# Reading an Interface: Mutations in a Minibinder Against a GAF Domain-Containing Protein

The target is a GAF domain-containing protein from Actinomycetes, and the sequence shown may be one domain of it. GAF domains are a widespread family, and many of them sense small molecules. The binder is a 63-residue minibinder: a short strand, then two helices. Every structure and binding outcome here is computed by a model; none has been measured.

Target sequence: MVRHDPIAEATDSLQLFSRVSARLRERVVFDAAVWSVTDPETGLVTAPMWVQNLDGGAQCYAYWECELLEETVIPFRELARSVTAAGALRWNTGDLPGRSAQYRRLRGQGVIDELRAVLRAGGKPWGVVSLFRSTGRAPFGPTEIDVVVGLSASLGARLRSLARPPVRRVGARRSVRARHDPFRPRRNRHLDQ

Starting binder sequence: MSKKEYYVLTPEFVEEQGDYIESIRELDKKAPSISNEEYIKELKSINKEFAKFVKEYSKKHFK

The two are predicted to dock like this:
Amino acid sequence: MVRHDPIAEATDSLQLFSRVSARLRERVVFDAAVWSVTDPETGLVTAPMWVQNLDGGAQCYAYWECELLEETVIPFRELARSVTAAGALRWNTGDLPGRSAQYRRLRGQGVIDELRAVLRAGGKPWGVVSLFRSTGRAPFGPTEIDVVVGLSASLGARLRSLARPPVRRVGARRSVRARHDPFRPRRNRHLDQ
Amino acid sequence: MSKKEYYVLTPEFVEEQGDYIESIRELDKKAPSISNEEYIKELKSINKEFAKFVKEYSKKHFK
Repeated sequence: MVRHDPIAEATDSLQLFSRVSARLRERVVFDAAVWSVTDPETGLVTAPMWVQNLDGGAQCYAYWECELLEETVIPFRELARSVTAAGALRWNTGDLPGRSAQYRRLRGQGVIDELRAVLRAGGKPWGVVSLFRSTGRAPFGPTEIDVVVGLSASLGARLRSLARPPVRRVGARRSVRARHDPFRPRRNRHLDQ
Repeated sequence: MSKKEYYVLTPEFVEEQGDYIESIRELDKKAPSISNEEYIKELKSINKEFAKFVKEYSKKHFK
């Protein structure tokens, strides 16, 4: 018998991001988020990119400009090779967010802090996330970092099982490849029915 | 909180991003045989070309 688990039932990365973001909000306060798939060999952010409650159009261009052309405090490619899978801008800089080009751009939208994480499986980054807090919130701290670090391996494995790199896709139709869901035990889902 | 979803999956973007990723992979393969200065120069050039494409792409699809 298959248990219903919205995250385990996700059929692509965008569904996964949407459902994981909703569940994560139960444990971590954030006002905006950007979730992306990465190329596992380079750690480069790729499409698709799922954006929640932030200006997505201009942000898409500016994100790549900042990440690729300007120094940032916690670059995703460096985070992908780091011992820990997550970091927070103010926590990691001793409350000096202005060192981040991305923060300087986003502060006009009321952003006061960013928590970044890499989602990896088999030592490879399959995705990344940025969580943002806005004016009126406390900065992210070690508790929030630890929660997100705790999700890295399972979400990374899930993204790996869903992935065909965005470079090639099997049309608009579902691939015929067998589905692999790392959240699914051999007998039943662990979620209660 | 309102949700806003954005992603890029057109065949044009996927092909260009794939070419960009391959350029980085090829640069990384030759990194041991070139100077750090030469590596950084090539990396910045590849990144600048992709950033230019993304900027032009965004203008077409988000206004």

The target site centers on a strand, Met49 to Gln52, and a helix carrying Cys60, Tyr61, Trp64, Leu68 and Leu69. Loops around Asp39 to Pro48, Asn53 to Gly57 and Arg164 to Arg168 frame it. The surface is therefore largely greasy and aromatic, with charged residues at its rim.

In the starting model, the binder's strand pairs with the target's strand through Glu5 and Tyr7. Its first helix lays Phe13 on Trp64, Tyr20 on Leu44 and Leu68, and Ile24 on Thr42 and Leu44, while Arg25 and Asp28 form salt bridges with Asp39 and Arg77. Its second helix brings Asn47, Phe50, Ala51, Val54 and Lys55 to the target's helix. This design is the first baseline. Each mutant is compared with the baseline of the moment and replaces it only if predicted to bind better.

## 1. Lys4Ile / Tyr20Pro / Ser58Gly

How does the baseline respond to these three mutations, one before the strand and one in each helix?

Prediction: The mutant is predicted to bind worse, so the baseline stays. Tyr20 covers the target's Leu44 and Leu68, while Lys4 and Ser58 make only light contacts. The mutant's placement is too uncertain to read new contacts. Proline fits poorly inside a helix, which may be part of the problem, but the three effects cannot be separated.

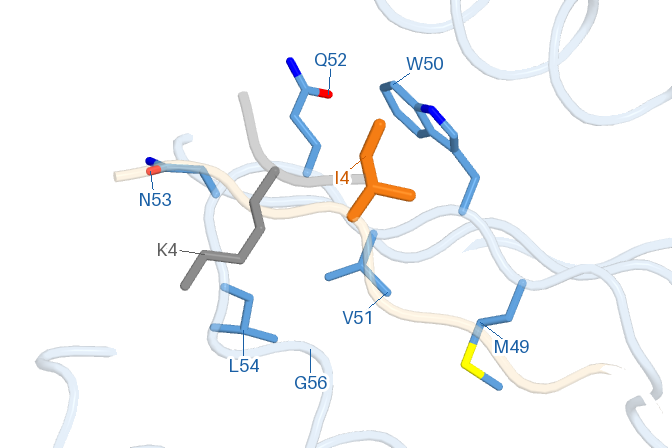
Lys4Ile, with the old side chain in gray, the new one in orange and target residues including Trp50, Val51 and Asn53 in blue. Dashes in these pictures mark polar contacts in a single prediction; the description keeps to bonds found in a majority of the models.

## 2. Gly18Met / Phe50Tyr / Ser58Val

What happens when three helix positions receive larger side chains?

Prediction: Binding is predicted to stay about the same, and the baseline is kept. Tyr50 still rests on Trp64 and Leu68, as Phe50 does, and Met18 finds no steady contact. Val58 gains Tyr61, but in the shifted pose Phe13 leaves Trp64 and Val54 leaves Tyr61. These gains and losses may roughly cancel.

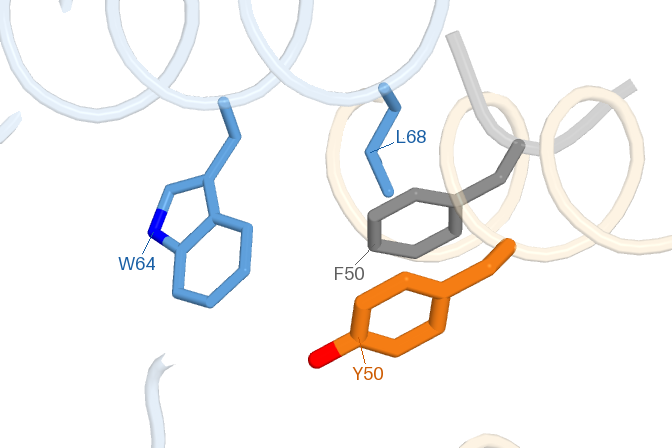
Phe50Tyr beside the target's Trp64 and Leu68.

## 3. Val8Ile / Ser58Phe

Does a slightly larger strand residue, paired with an aromatic one late in the second helix, help or hurt?

Prediction: The mutant is predicted to bind better, and both mutations enter the baseline. Ser58 only grazes Gly57 and Tyr61, whereas Phe58 lies against Cys60, Tyr61 and Trp64. A large aromatic side chain can cover more of this greasy patch, a likely reason for the gain. Residue 8 has no steady contact before or after, though its share remains untested.

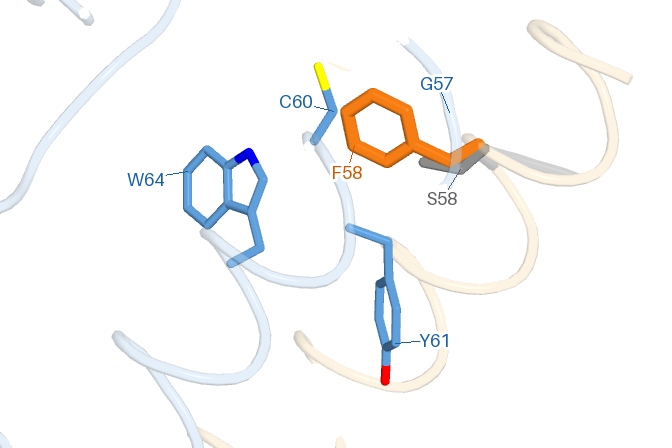
Ser58Phe beside the target's Gly57, Cys60, Tyr61 and Trp64.

## 4. Tyr6Lys / Glu15Asp

Can the strand exchange an aromatic residue for a charged one, alongside a conservative helix mutation?

Prediction: The mutant is predicted to bind about as well as the baseline, which is unchanged. Tyr6 has light contacts with Met49, Trp50 and Val51, and Lys6 keeps only the last. Residue 15 does not steadily touch the target in either form. With so little contact at stake, a small effect is unsurprising.

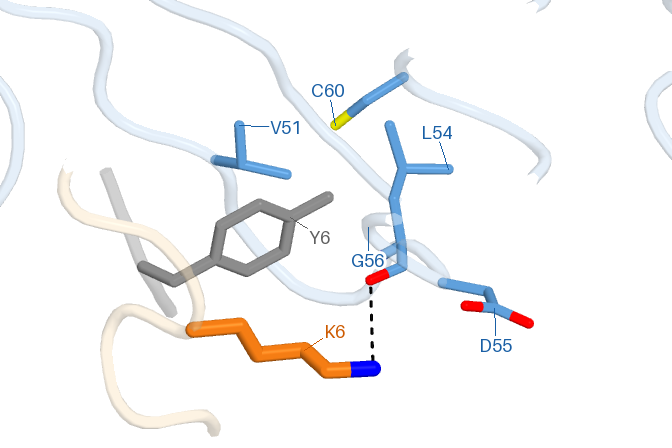
Tyr6Lys near the target's Val51, Leu54, Asp55, Gly56 and Cys60.

## 5. Tyr20Lys / Phe50Met

What if both helices lose an aromatic residue facing Leu68?

Prediction: These mutations are predicted to diminish binding, and neither is kept. Lys20 abandons Leu44 and Leu68, while Met50 holds Leu68 but loses Trp64. Ile8 gains backbone pairing and packing with Met49, yet the mutant still ranks lower. A charged lysine is probably a poor substitute for tyrosine beside two leucines, though the pair was tested together.

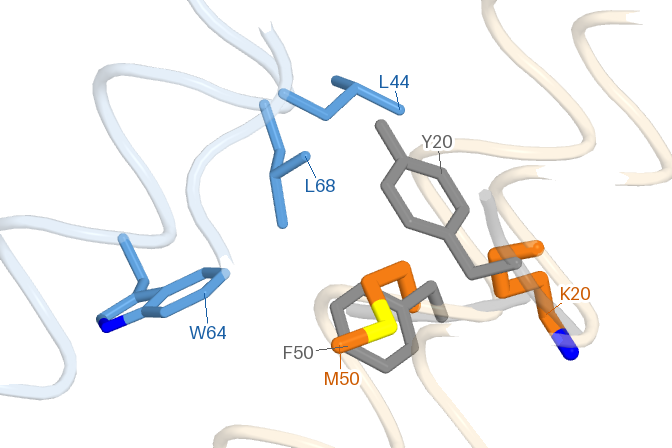
Tyr20Lys and Phe50Met around the target's Leu44, Trp64 and Leu68.

## 6. Ile8Leu / Glu22Gly

Glu22 forms a salt bridge with the target's Arg168. What follows if it becomes glycine while Ile8 becomes leucine?

Prediction: No clear change in binding is predicted, and the baseline stands. Gly22 gives up the salt bridge, but Leu8 now packs against Met49, and the binder's Arg25 no longer sits near the like-charged Arg168. Relief from that repulsion may help offset the lost salt bridge.

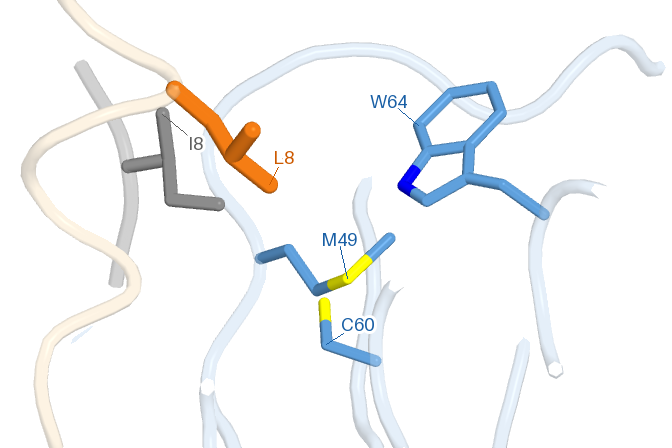
Ile8Leu near the target's Met49, Cys60 and Trp64.

## 7. Gln17Leu / Lys55Leu

Would two greasy leucines suit the helices better than glutamine and lysine?

Prediction: The mutant is predicted to bind worse and is set aside. Gln17 hydrogen-bonds to the backbone of Val45 and Ala47 and packs against Thr46. Leu17 keeps Thr46 and adds Trp64, but loses the hydrogen bonds. Leu55 stays on Tyr61, as Lys55 does, while Ala51 loses Leu68. The contacts do not settle which change matters most.

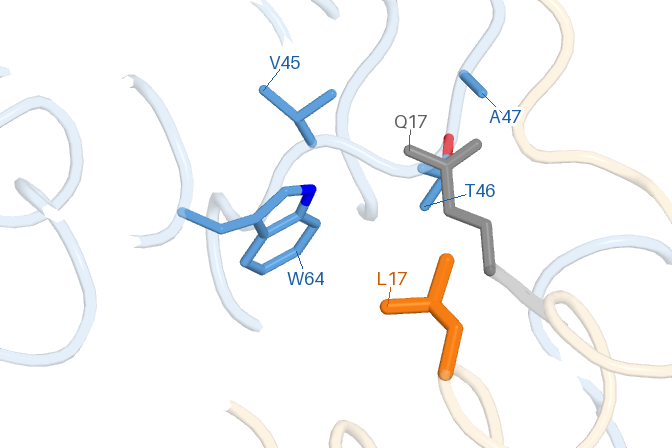
Gln17Leu beside the target's Val45, Thr46, Ala47 and Trp64.

## 8. Tyr6Phe / Ile24Gln

One mutation removes a hydroxyl from the strand; the other puts a polar side chain over Leu44. What is the net effect?

Prediction: Binding is predicted to get worse, so the baseline remains. Phe6 gains contact with Val51 and Cys60, and Gln24 touches Thr42, Leu44 and Arg77 where Ile24 touches only Leu44. Even so, Ile21 loses Leu44. Polar glutamine may suit this greasy spot less than isoleucine, but extra contacts clearly do not guarantee a better prediction.

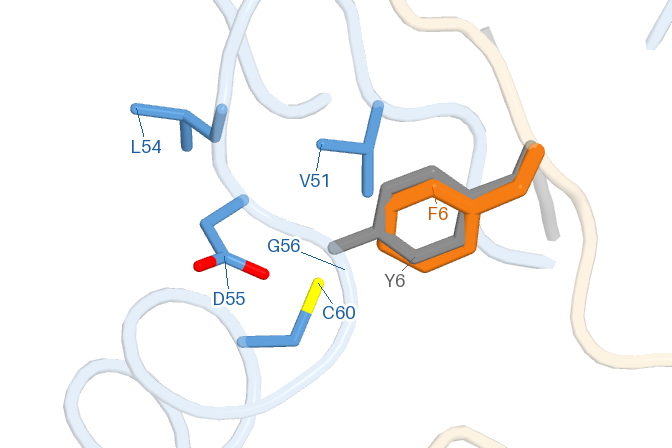
Tyr6Phe near the target's Val51, Leu54, Asp55, Gly56 and Cys60.

## 9. Glu16Asp / Gln17Ser / Asp19Thr

How much does the first helix depend on the longer side chains at these positions?

Prediction: Little difference is predicted, and none of the three mutations is carried forward. Ser17 loses every steady contact Gln17 had, and residues 16 and 19 have none in either form. Tyr20 also leaves Leu44 and Leu68, while Ile8 gains backbone pairing and packing with Met49. That strand contact may compensate; losing the Gln17 contacts need not be costly in itself.

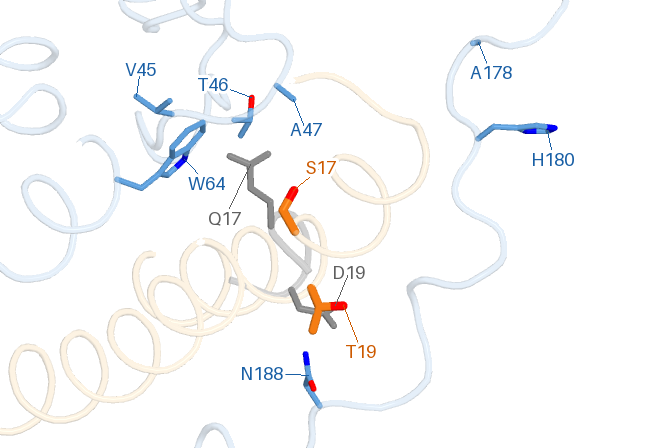
Gln17Ser and Asp19Thr, with target residues including Val45, Thr46, Ala47 and Trp64.

## 10. Tyr7Thr / Leu9Asp / Ile24Val

What if the strand region becomes smaller and more polar while residue 24 is trimmed slightly?

Prediction: The mutant is predicted to bind far better, and all three mutations join the baseline. Tyr7 brushes Pro48 and Met49; Thr7 packs on Leu14. Residue 9 moves from Ala47 to Pro48, and Val24 keeps Leu44. Nearby, Glu5 gains a hydrogen bond to Gln52, and Tyr6 gains one to the backbone of Leu54. These new polar contacts may contribute, but no single mutation can be credited.

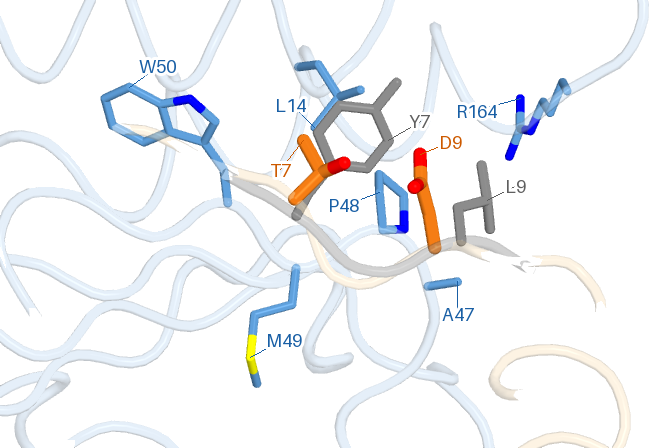
Tyr7Thr and Leu9Asp, with target residues including Leu14, Ala47, Pro48 and Arg164.

## 11. Gln17Asn / Leu43Tyr

Can a shorter amide at residue 17 and an aromatic residue at 43 improve this baseline?

Prediction: Together they are predicted to boost binding, and both are kept. Asn17 hydrogen-bonds to Thr46 and still packs there, replacing Gln17's bonds to the backbone of Val45 and Ala47. Tyr43 lightly touches Leu44 as well as Arg77. Elsewhere, Asp9 forms a salt bridge with Arg164, while Phe58 loses Gly56. The new attraction between opposite charges may help, though its link to either mutation is unclear.

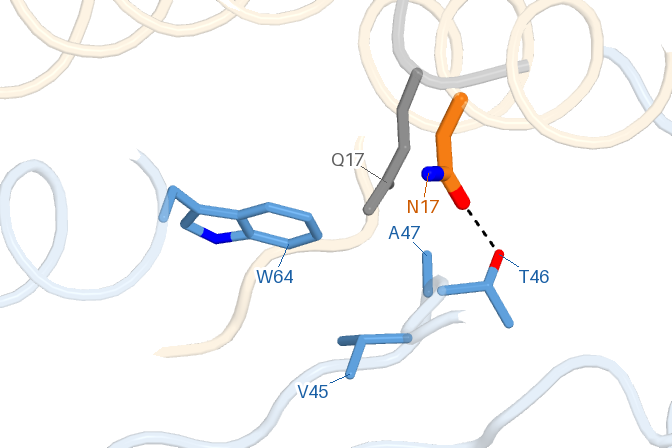
Gln17Asn beside the target's Val45, Thr46, Ala47 and Trp64.

## 12. Ile8Trp / Asp9Tyr

Does adding two large aromatic residues around the end of the strand strengthen the interface?

Prediction: The mutant is predicted to bind worse, leaving the baseline as it was. Trp8 reaches Met49, Val51, Gly56 and Cys60 but loses Ile8's backbone pairing with Met49. Tyr9 touches Ala47 and gives up both Pro48 and the salt bridge with Arg164. Neutral tyrosine cannot replace aspartate's charge, a plausible part of the cost. Lys4 and Glu5 also lose contacts with Asn53 and Gln52.

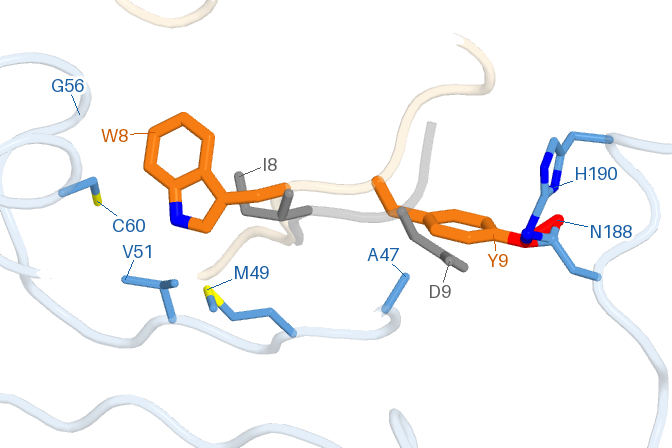
Ile8Trp and Asp9Tyr, with target residues including Ala47, Met49, Val51 and Cys60.

## 13. Val14Leu / Asn47Val / Lys55Glu

Asn47 hydrogen-bonds to the backbone of Leu68. What happens when it becomes valine, alongside two other helix mutations?

Prediction: Binding is predicted to become far worse, and all three mutations are dropped. Val47 packs on Leu68 and Leu69 but cannot make the side-chain hydrogen bond, which may be one cause. Leu14 gains Ala47, and Glu55 stays on Tyr61. Tyr43 now bonds to the Leu68 backbone, but Lys4 loses Asn53 and Glu5 trades Gln52 for Trp50. The contributions remain entangled.

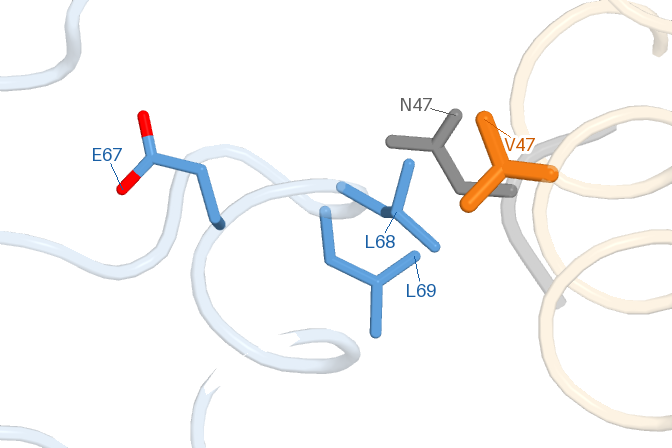
Asn47Val beside the target's Glu67, Leu68 and Leu69.

## 14. Tyr43Asn / Phe62Asn

Are the aromatic residues at 43 and 62 replaceable by small polar ones?

Prediction: This mutant is predicted to bind worse than the baseline, which is retained. Asn43 keeps a light touch on Arg77 but loses Leu44, and Asn62 loses Phe62's packing on Gly56. Tyr6 also loses its hydrogen bonds to the backbone of Leu54 and Gly56. Asparagine offers less greasy surface than either aromatic residue, a possible reason for the drop.

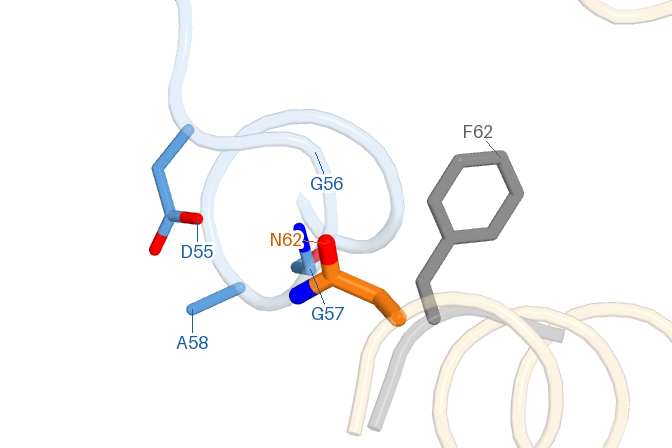
Phe62Asn near the target's Asp55, Gly56, Gly57 and Ala58.

## 15. Ile8Leu / Ala51Glu

Can the second helix accept a negative charge at 51 while the strand carries leucine at 8?

Prediction: The two mutations are predicted to diminish binding, and the baseline holds. Leu8 keeps its pairing and packing with Met49 and adds Trp64. Glu51 retains Leu68 and Leu69 and gains a hydrogen bond to Tyr61, but sits near the target's Glu65, where like charges should repel. The salt bridge between Asp9 and Arg164 also disappears.

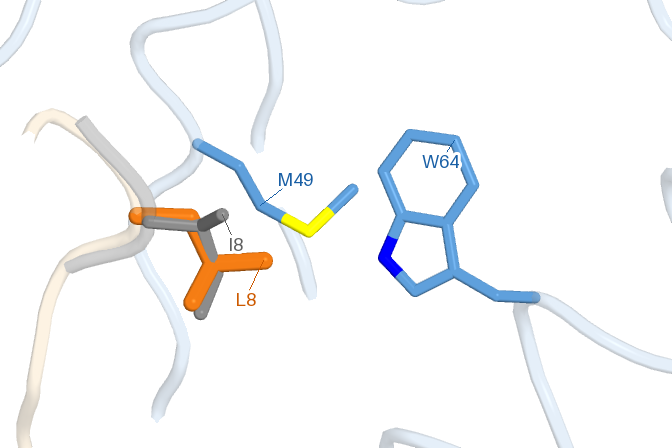
Ile8Leu beside the target's Met49 and Trp64.

## 16. Glu22Asp / Phe58Met

Must residue 58 be aromatic, and does shortening Glu22 matter?

Prediction: The mutant is predicted to bind about as well as the baseline, so neither mutation is adopted. Met58 keeps Cys60 and Tyr61 but loses Trp64. Asp22 loses a light contact with Arg168, and Tyr6 loses its bond to the Gly56 backbone. Methionine is also large and greasy, which may explain why the exchange is tolerated.

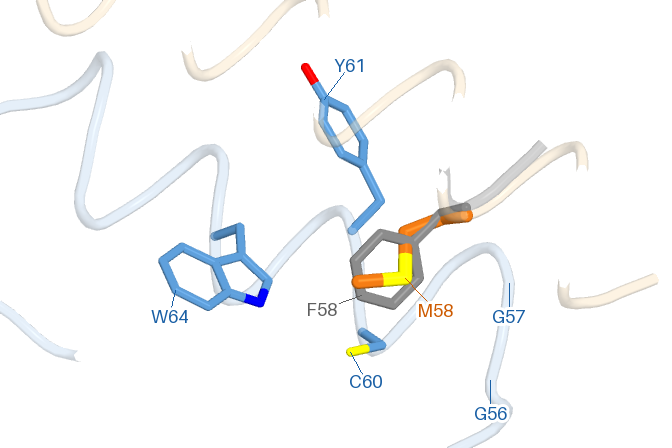
Phe58Met, with target residues including Gly56, Cys60, Tyr61 and Trp64.

## The final design

The best design is the baseline from mutant 11. It carries Tyr7Thr, Val8Ile, Leu9Asp, Gln17Asn, Ile24Val, Leu43Tyr and Ser58Phe, and is predicted to bind far better than the starting design.

Final binder sequence: MSKKEYTIDTPEFVEENGDYIESVRELDKKAPSISNEEYIKEYKSINKEFAKFVKEYFKKHFK

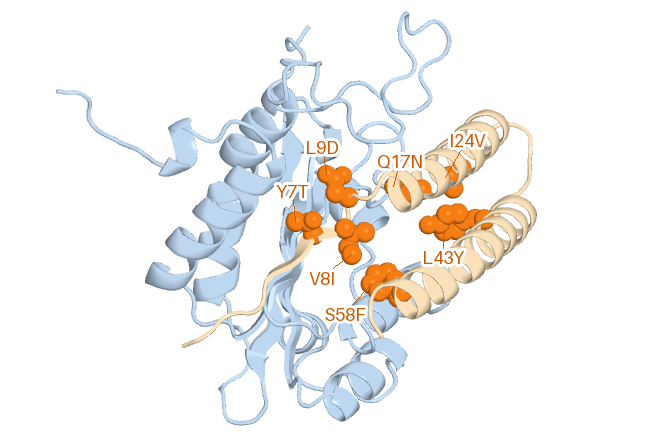
The whole final complex, with the target in pale blue, the binder in pale orange and the side chains that differ from the start as orange spheres.

## What this target wants from a binder

The predictions favor a strand that pairs with Met49 and Val51, flanked by suitable polar groups. Isoleucine serves at residue 8; leucine gives mixed results, and tryptophan appears only in a worse mutant. Aspartate at 9 can meet Arg164, while Glu5 can bond to Gln52.

On the first helix, they favor tyrosine at 20 over Leu44 and Leu68, and a compact greasy residue, valine or isoleucine, at 24. Residue 17 suits a small polar side chain: asparagine belongs to a better mutant, serine is tolerated, and leucine appears in a worse one. Residue 22 seems forgiving.

On the second helix, they favor an aromatic residue at 50 against Trp64 and Leu68, and a large greasy one at 58 against Cys60 and Tyr61. Asparagine at 47 and small, uncharged alanine at 51 look worth keeping, as does phenylalanine at 62 in the tail.

The things to avoid are proline within the first helix, charge over the leucines, and negative charge near Glu65. Most of these lessons come from combined mutations, so they are leads rather than rules. Adding contacts is not enough: several mutants gain packing yet are predicted to bind worse.